The target was the Activator of Hsp90 ATPase homologue 1/2-like C-terminal domain-containing protein from the Bacteroidota/Chlorobiota group.

Target sequence: MQHYDWSQFTKRIDINASLKDIFNAWSTQAGLEKWFLRTASFLTEEGKKRGKSDHVQQGDQYKWLWYGYSDDTAENGKVLDTNQVDTIQFSFAGDCIVTVTIKKEGGTHIVELTQSEIPTTDEAKAKYHLDCMAGWTFYLANLKSILESGPDLRNKNESLKGMLNS

Starting nanobody, numbered sequentially along the chain: QVQLQESGGGLVQAGGSLRLSCAASGYVSSITLTAWYRQAPGKEREFVAAINILGNTAYADSVKGRFTISRDNAKNTVYLQMNSLKPEDTAVYYCAARVPWGRAGKDYWGQGTQVTVSS

Here is the predicted structure of the unmutated complex.
Amino acid sequence: MQHYDWSQFTKRIDINASLKDIFNAWSTQAGLEKWFLRTASFLTEEGKKRGKSDHVQQGDQYKWLWYGYSDDTAENGKVLDTNQVDTIQFSFAGDCIVTVTIKKEGGTHIVELTQSEIPTTDEAKAKYHLDCMAGWTFYLANLKSILESGPDLRNKNESLKGMLNS
Amino acid sequence: QVQLQESGGGLVQAGGSLRLSCAASGYVSSITLTAWYRQAPGKEREFVAAINILGNTAYADSVKGRFTISRDNAKNTVYLQMNSLKPEDTAVYYCAARVPWGRAGKDYWGQGTQVTVSS
């Protein structure tokens, strides 16, 4: 009998872009703001502001804001690890861990995102497993669009209601 | 801000059905998850069911097979169809909407609607 693992999920997407461009999209403030975040602020462990084009480092603290949300609504977390090439790991949704690895398969790069250490109570299944999985599914598609010179898929029109792409 | 209005509560005999509605208004473009919780007198609030913007659902074990959550995306309204109701389902039912997703998201709450199941 196959058992669904509520403690983690993995999403994979192919992106026709260089490894450097894909890694920069995940590892810099400027990169993250192109596809994922309205504001992706990073501070060093000592509290100093990381430059917008600087690669984040293990121990950096982040404050993330999304389009469609007020500044009071922020995700705060930490960069947990990175090899500065093809892998970055950060805390997300509280104590969950997100690991992003960029692989090459069949002549194209694959972004593989795993969110793990997700609590498995019924409430956490809704708030952290299902909710985060839906969000990552959309944003990974937007990452592909941006890096392949397509449009930004995010809805920035606050008069629209019930949009999946916010 | 987001405002939530529950409706559909009331008194029903055991074995009966009710359908709750949760209509969202205000700054609603950002809701990623809507959930129902309930709280009986003297008990902690407990999770009942949730639905995300893509239509994926989760249910508490105590309601699986009896309750169905659904969403009308165009109306920004979420429904909880409650069948085969039992006296232990008696509670105030709250709708909550999450903005944005993740743990740092803020939950907005309705004022609640009473469901009373008589034996």

All structures and binding changes described here were computed predictions, not experimental observations.

## Variant 1: S29R/N52F

In the binder, Ser29 of CDR1 grazed several target residues between Glu158 and Ser166, and Asn52 of CDR2 hydrogen-bonded to the backbone of target Leu130. The model suggested that S29R/N52F left affinity far lower than before. No reliable pose emerged, perhaps owing to the added bulk or the lost hydrogen bond. The starting design remained the running best.

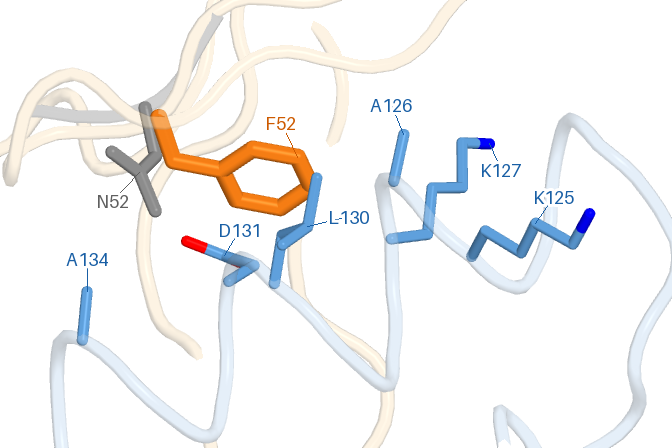
N52F overlaid on the earlier pose near target Leu130 and Asp131, with the old side chain gray, the new one orange and target residues blue. Throughout, dashed lines are the polar contacts of just the one model drawn; the discussion ignores those that don't recur across predictions.

## Variant 2: D107T

Binder Asp107, in CDR3, formed a salt bridge with target Lys127. With D107T, predicted binding was greatly weakened relative to the running best. The binder could not be placed with confidence, possibly because neutral threonine could not form a salt bridge with this charged part of the target.

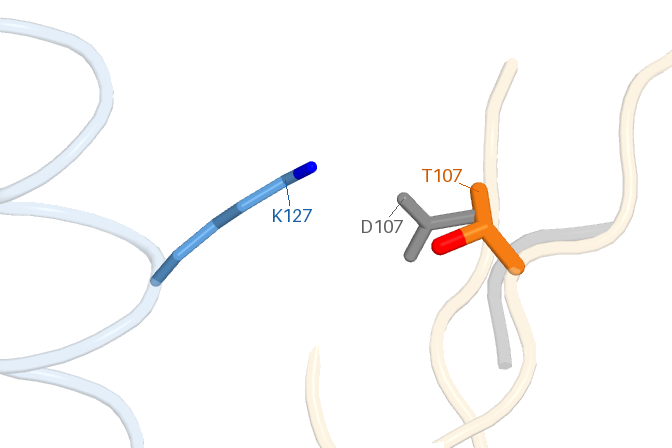
D107T overlaid on the earlier pose beside target Lys127.

## Variant 3: S29I/R103M/K106S

Binder Ser29 made only glancing contact. In CDR3, Arg103 lay against target Ala93, Gly94 and Tyr128, while binder Lys106 had no steady partner. The variant was expected to bind far less avidly than the running best. Its pose was uncertain, and no single replacement could be blamed.

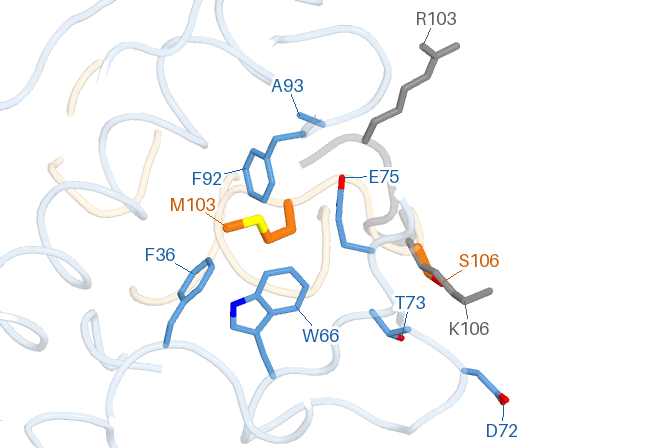
R103M/K106S overlaid on the earlier pose near target Thr73, Glu75 and Ala93.

## Variant 4: A50L

Ala50, in the binder's CDR2, just reached target Ala126. The model put affinity lower after A50L. It gave no dependable pose, but leucine may have been too large for the space beside the target helix.

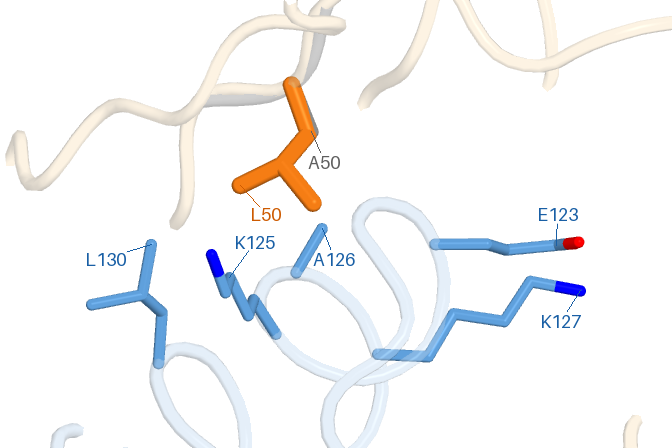
A50L overlaid on the earlier pose near target Ala126 and Leu130.

## Variant 5: S29E/N56H

Binder Ser29 skimmed the target's C-terminal stretch, including Glu158, and Asn56 of CDR2 rested on target Leu130. Predicted binding fell sharply relative to the running best. No clear pose was found. Repulsion between the new glutamate and target Glu158 was one possible cause, though the histidine could also have contributed.

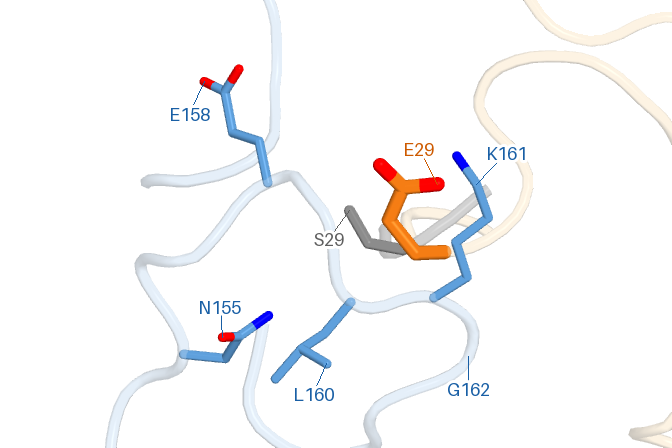
S29E near target Glu158, Leu160 and Lys161.

## Variant 6: L33R

Leu33, in the binder's CDR1, sat against target Ala126 and Lys127. The binder with L33R was expected to bind much less avidly than the running best. Its placement was unresolved, plausibly because a long, positive side chain fitted poorly into a packed site beside a lysine.

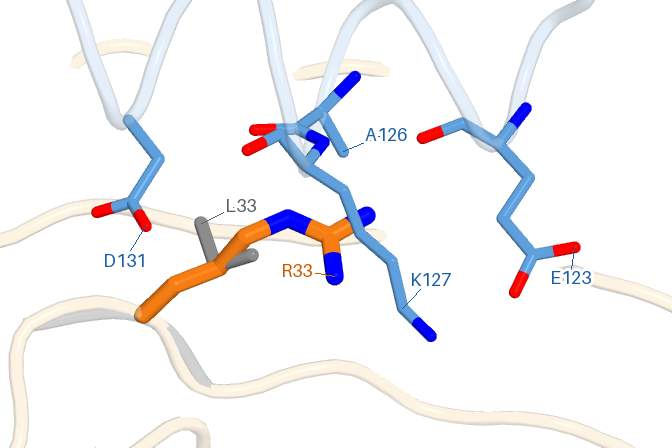
L33R overlaid on the earlier pose near target Ala126 and Lys127.

## Variant 7: W101M/A104H

In CDR3, Trp101 contacted target Asp131, Gly135 and Tyr139, while binder Ala104 touched target Glu75 and made a backbone hydrogen bond to it. The model suggested that W101M/A104H left affinity far lower. There was no trustworthy pose, and either losing the aromatic ring or crowding target Glu75 might have been responsible.

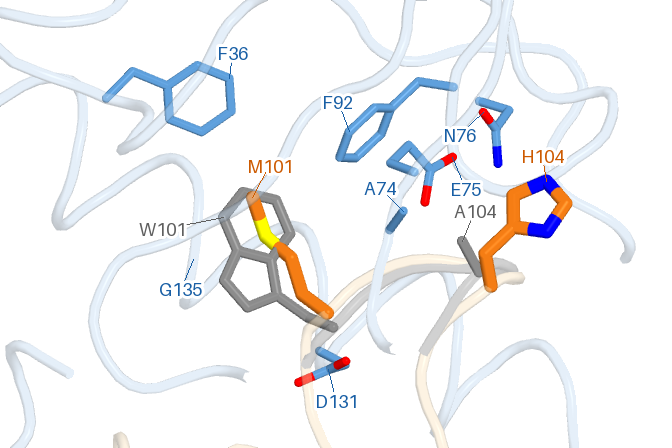
W101M/A104H near target Glu75, Asp131 and Gly135.

## Variant 8: P100G/W101F/K106I

Pro100 of CDR3 nestled against target Trp66, Tyr69 and Thr73. Binder Trp101 lay along the helix carrying target Gly135, and binder Lys106 lacked a lasting contact. Computed binding was greatly weakened relative to the running best. No pose was settled. Glycine may have loosened the loop and removed nonpolar surface, but the three effects could not be separated.

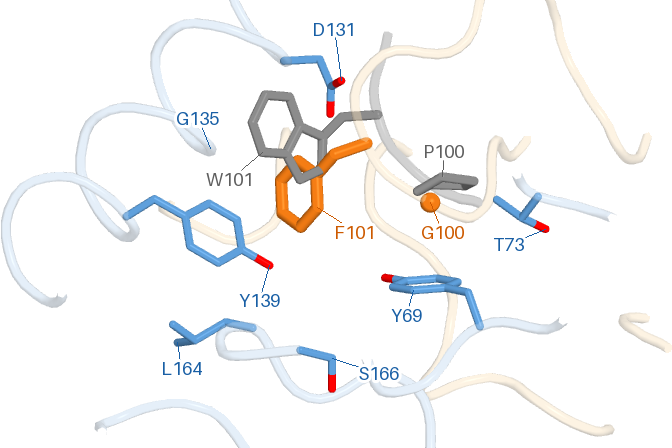
P100G/W101F near target Tyr69, Thr73, Gly135 and Tyr139.

## Variant 9: L54F

Leu54, in the binder's CDR2, made nonpolar contact with target Ala134 and Leu164. With L54F, the binder was expected to bind less avidly than the running best. The pose was doubtful. Phenylalanine kept the site hydrophobic, so its size or flat shape was the likelier problem.

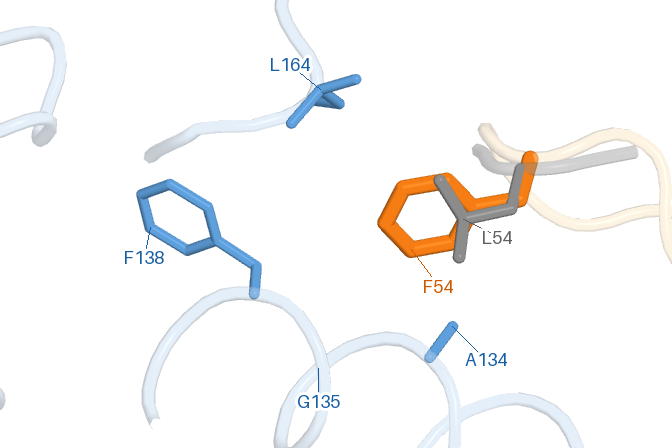
L54F near target Ala134, Phe138 and Leu164.

## Variant 10: L54D

The same binder leucine, lying against target Ala134 and Leu164, became aspartate. Modelled affinity ended up far lower than before. No convincing complex emerged, and placing a charge on this nonpolar patch probably cost more than enlarging the side chain had.

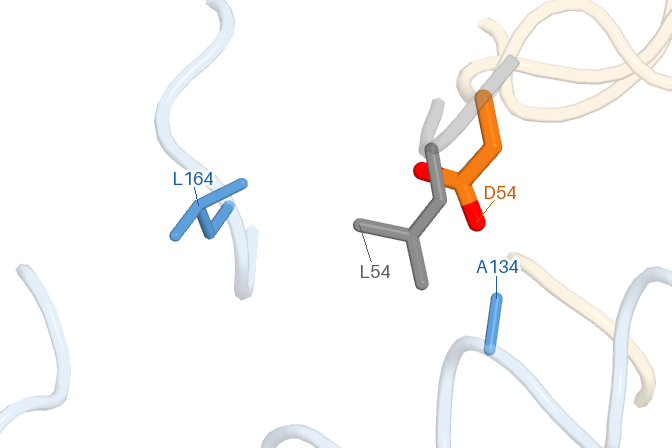
L54D beside target Ala134 and Leu164.

## Variant 11: A58L/W101E

Ala58 of CDR2 touched target Ala126, and binder Trp101 met target Asp131, Gly135 and Tyr139. The prediction for A58L/W101E was much weaker binding than the running best. Without a reliable pose, the candidate causes were an acid replacing a ring near target Asp131 and crowding by the leucine.

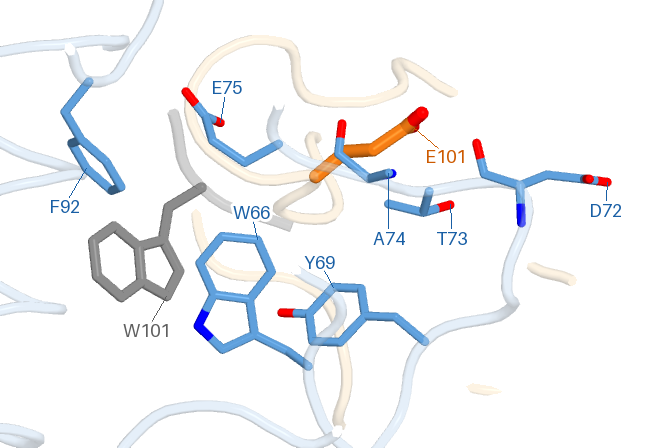
W101E overlaid on the earlier pose near target Trp66, Glu75 and Phe92.

## Variant 12: S30I/L54Q

Ser30 of CDR1 leaned on target Tyr69 and made a backbone hydrogen bond to it, while binder Leu54 covered target Ala134 and Leu164. This variant was expected to bind far less avidly than the running best. Its pose was undetermined. Polar glutamine may have suited the patch poorly, although S30I was not tested alone. No replacement had been kept up to this point.

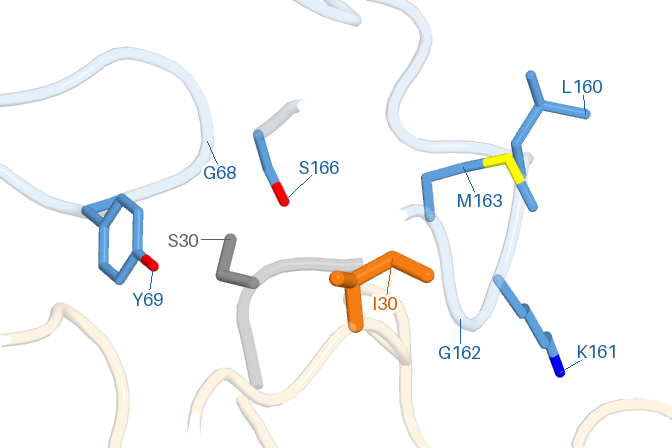
S30I overlaid on the earlier pose near target Tyr69 and Met163.

## Variant 13: V28T/W101F/R103T

Val28 of CDR1 contacted target Lys161. Binder Trp101 lay on target Asp131, Gly135 and Tyr139, and binder Arg103 on target Ala93, Gly94 and Tyr128. The model suggested that V28T/W101F/R103T left affinity higher than before, and this became the running best.

Binder Phe101 kept the tryptophan's partners and added target Phe36, Phe92, Cys132 and Trp136, as though the smaller ring sat deeper in an aromatic pocket. Binder Thr103 touched target Ala93 and hydrogen-bonded to target Glu75 and the Gly94 backbone. Binder Thr28 only brushed the target, while its neighbor Tyr27 gained contact with target Gly162. The pocket fit and hydrogen bonds were plausible contributors, but neither was isolated, and W101F had also been part of the unfavorable variant 8.

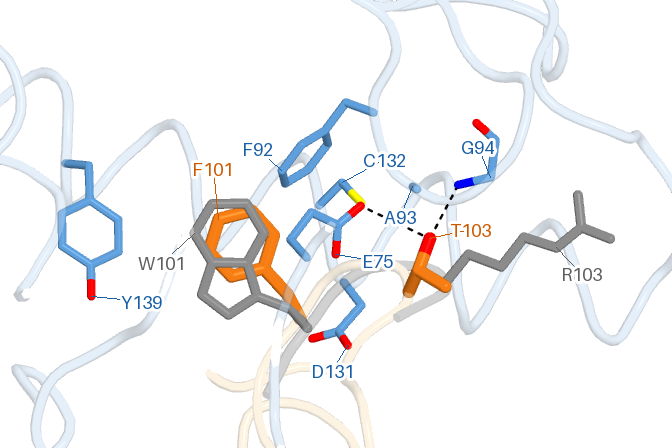
W101F/R103T among target Glu75, Phe92, Gly94, Cys132 and Tyr139.

## Variant 14: P100L

In the running best, binder Pro100 touched target Tyr69 and Thr73. With P100L, predicted binding was greatly improved, and the replacement was carried forward.

The leucine lay against target Trp66 and Tyr69, probably covering their rings better than proline had. Elsewhere, binder Tyr27 reached target Lys161, binder Ile53 reached target Ala134, and binder Lys106 hydrogen-bonded to target Thr73. Hydrogen bonds from binder Tyr37 to target Glu123 and from binder Thr103 to target Gly94 were lost, so neither appeared essential.

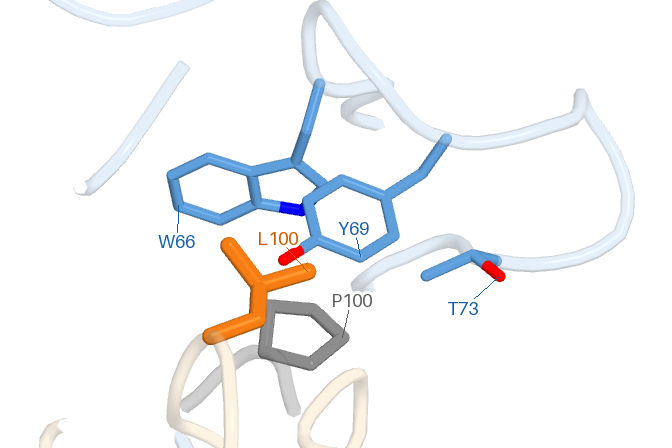
P100L beside target Trp66, Tyr69 and Thr73.

## Variant 15: F101V/T103N

Binder Phe101 filled the aromatic pocket, while binder Thr103 hydrogen-bonded to target Glu75 and touched target Ala93 and Tyr128. The variant was expected to bind far less avidly than the running best and was dropped. No credible pose remained. Valine was probably too small for the pocket, though asparagine might also have disturbed the hydrogen bonds.

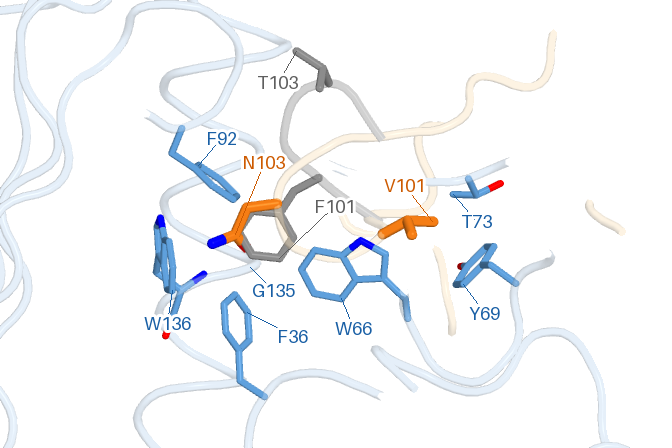
F101V/T103N overlaid on the earlier pose near target Phe36, Trp66, Phe92 and Trp136.

## Variant 16: T57S/D107K

Thr57 of CDR2 lightly touched target Trp6 and Leu130, and binder Asp107 paired with target Lys127. The model left affinity about where it was, and neither replacement was kept.

The serine made the same faint contacts. Binder Lys107 formed a salt bridge with target Glu123 instead, and binder Tyr37 regained its hydrogen bond to that glutamate. Having both charges available on the target helix may explain why a charge reversal was tolerated here when neutral threonine had not been in the starting design.

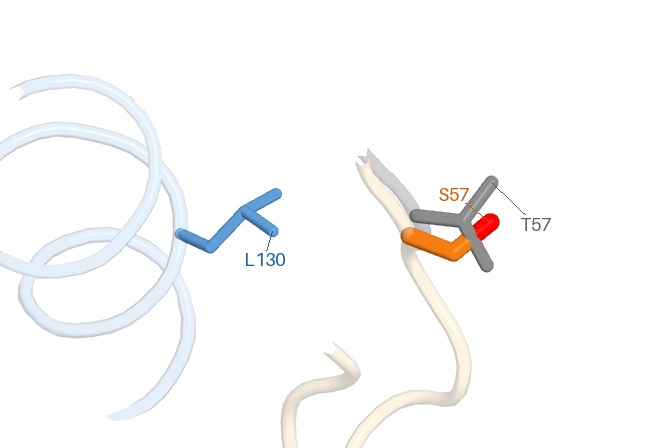
T57S beside target Leu130.

## Variant 17: T32D/N56D

Thr32 of CDR1 hydrogen-bonded to target Asp131, and binder Asn56 now only grazed target Leu130 and Met133. With T32D/N56D, predicted binding improved relative to the running best, and both replacements were kept.

The local contacts did not explain this: binder Asp32 sat near the like-charged target Asp131, and binder Asp56 stayed peripheral. A shift in CDR1 may have helped, since binder Thr28 settled on target Lys161, binder Ser29 hydrogen-bonded to target Tyr69, and binder Ser30 formed a backbone-to-backbone hydrogen bond with target Met163. Meanwhile, binder Tyr27, Ile53 and Leu54 lost contact with target Lys161, Ala134 and Met133, respectively.

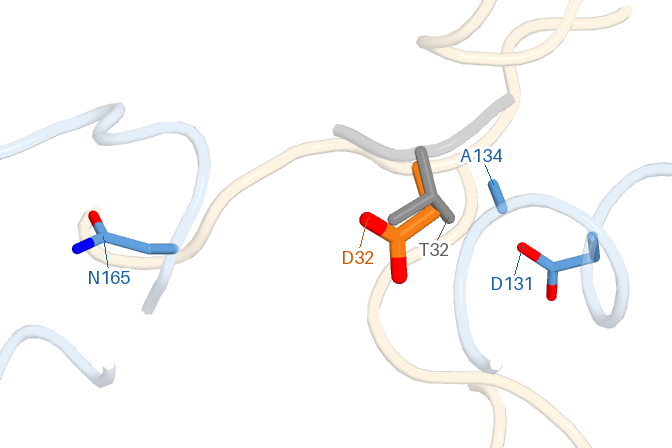
T32D near target Asp131, Ala134 and Asn165.

## The final design and what the predictions favored

Variant 17 was the overall best. It carried V28T/T32D/N56D/P100L/W101F/R103T and was predicted to bind far more strongly than the starting nanobody.

Final sequence: QVQLQESGGGLVQAGGSLRLSCAASGYTSSIDLTAWYRQAPGKEREFVAAINILGDTAYADSVKGRFTISRDNAKNTVYLQMNSLKPEDTAVYYCAARVLFGTAGKDYWGQGTQVTVSS

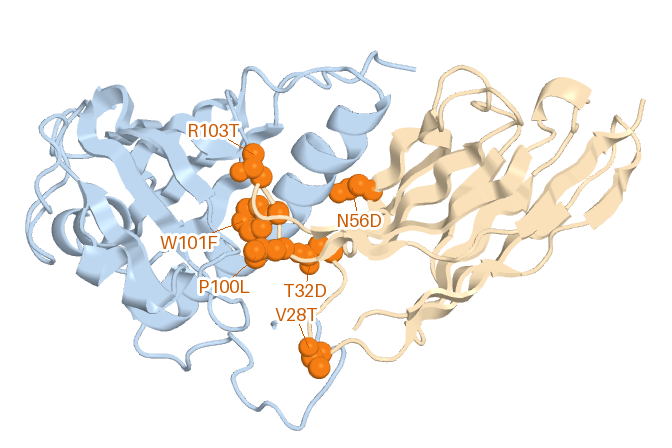
The final complex, with the target pale blue, the binder pale orange and side chains that differ from the start as orange spheres.

The predictions favored a CDR3 with leucine at position 100 against target Trp66 and Tyr69, the only gain traced to one replacement. Alongside it, they favored phenylalanine at 101 in the pocket lined by target Phe36, Phe92, Trp136 and Tyr139, and threonine at 103 hydrogen-bonding to target Glu75. Binder position 107 appeared to need a charge able to pair with target Lys127 or Glu123.

Outside CDR3, the favored binder kept Leu33 and Leu54 on the target's helical surface, Asn52 bonded to the backbone of target Leu130, and a small residue at position 50. Its serines at 29 and 30 hydrogen-bonded to the target's loops.

Single replacements argued against arginine at binder position 33, leucine at 50, an acid or a bulky ring at 54, and threonine at 107. Glycine at 100, nonaromatic residues at 101 and larger residues at 29 also accompanied large predicted losses, but only in combination with other replacements, so the case for avoiding them was less certain.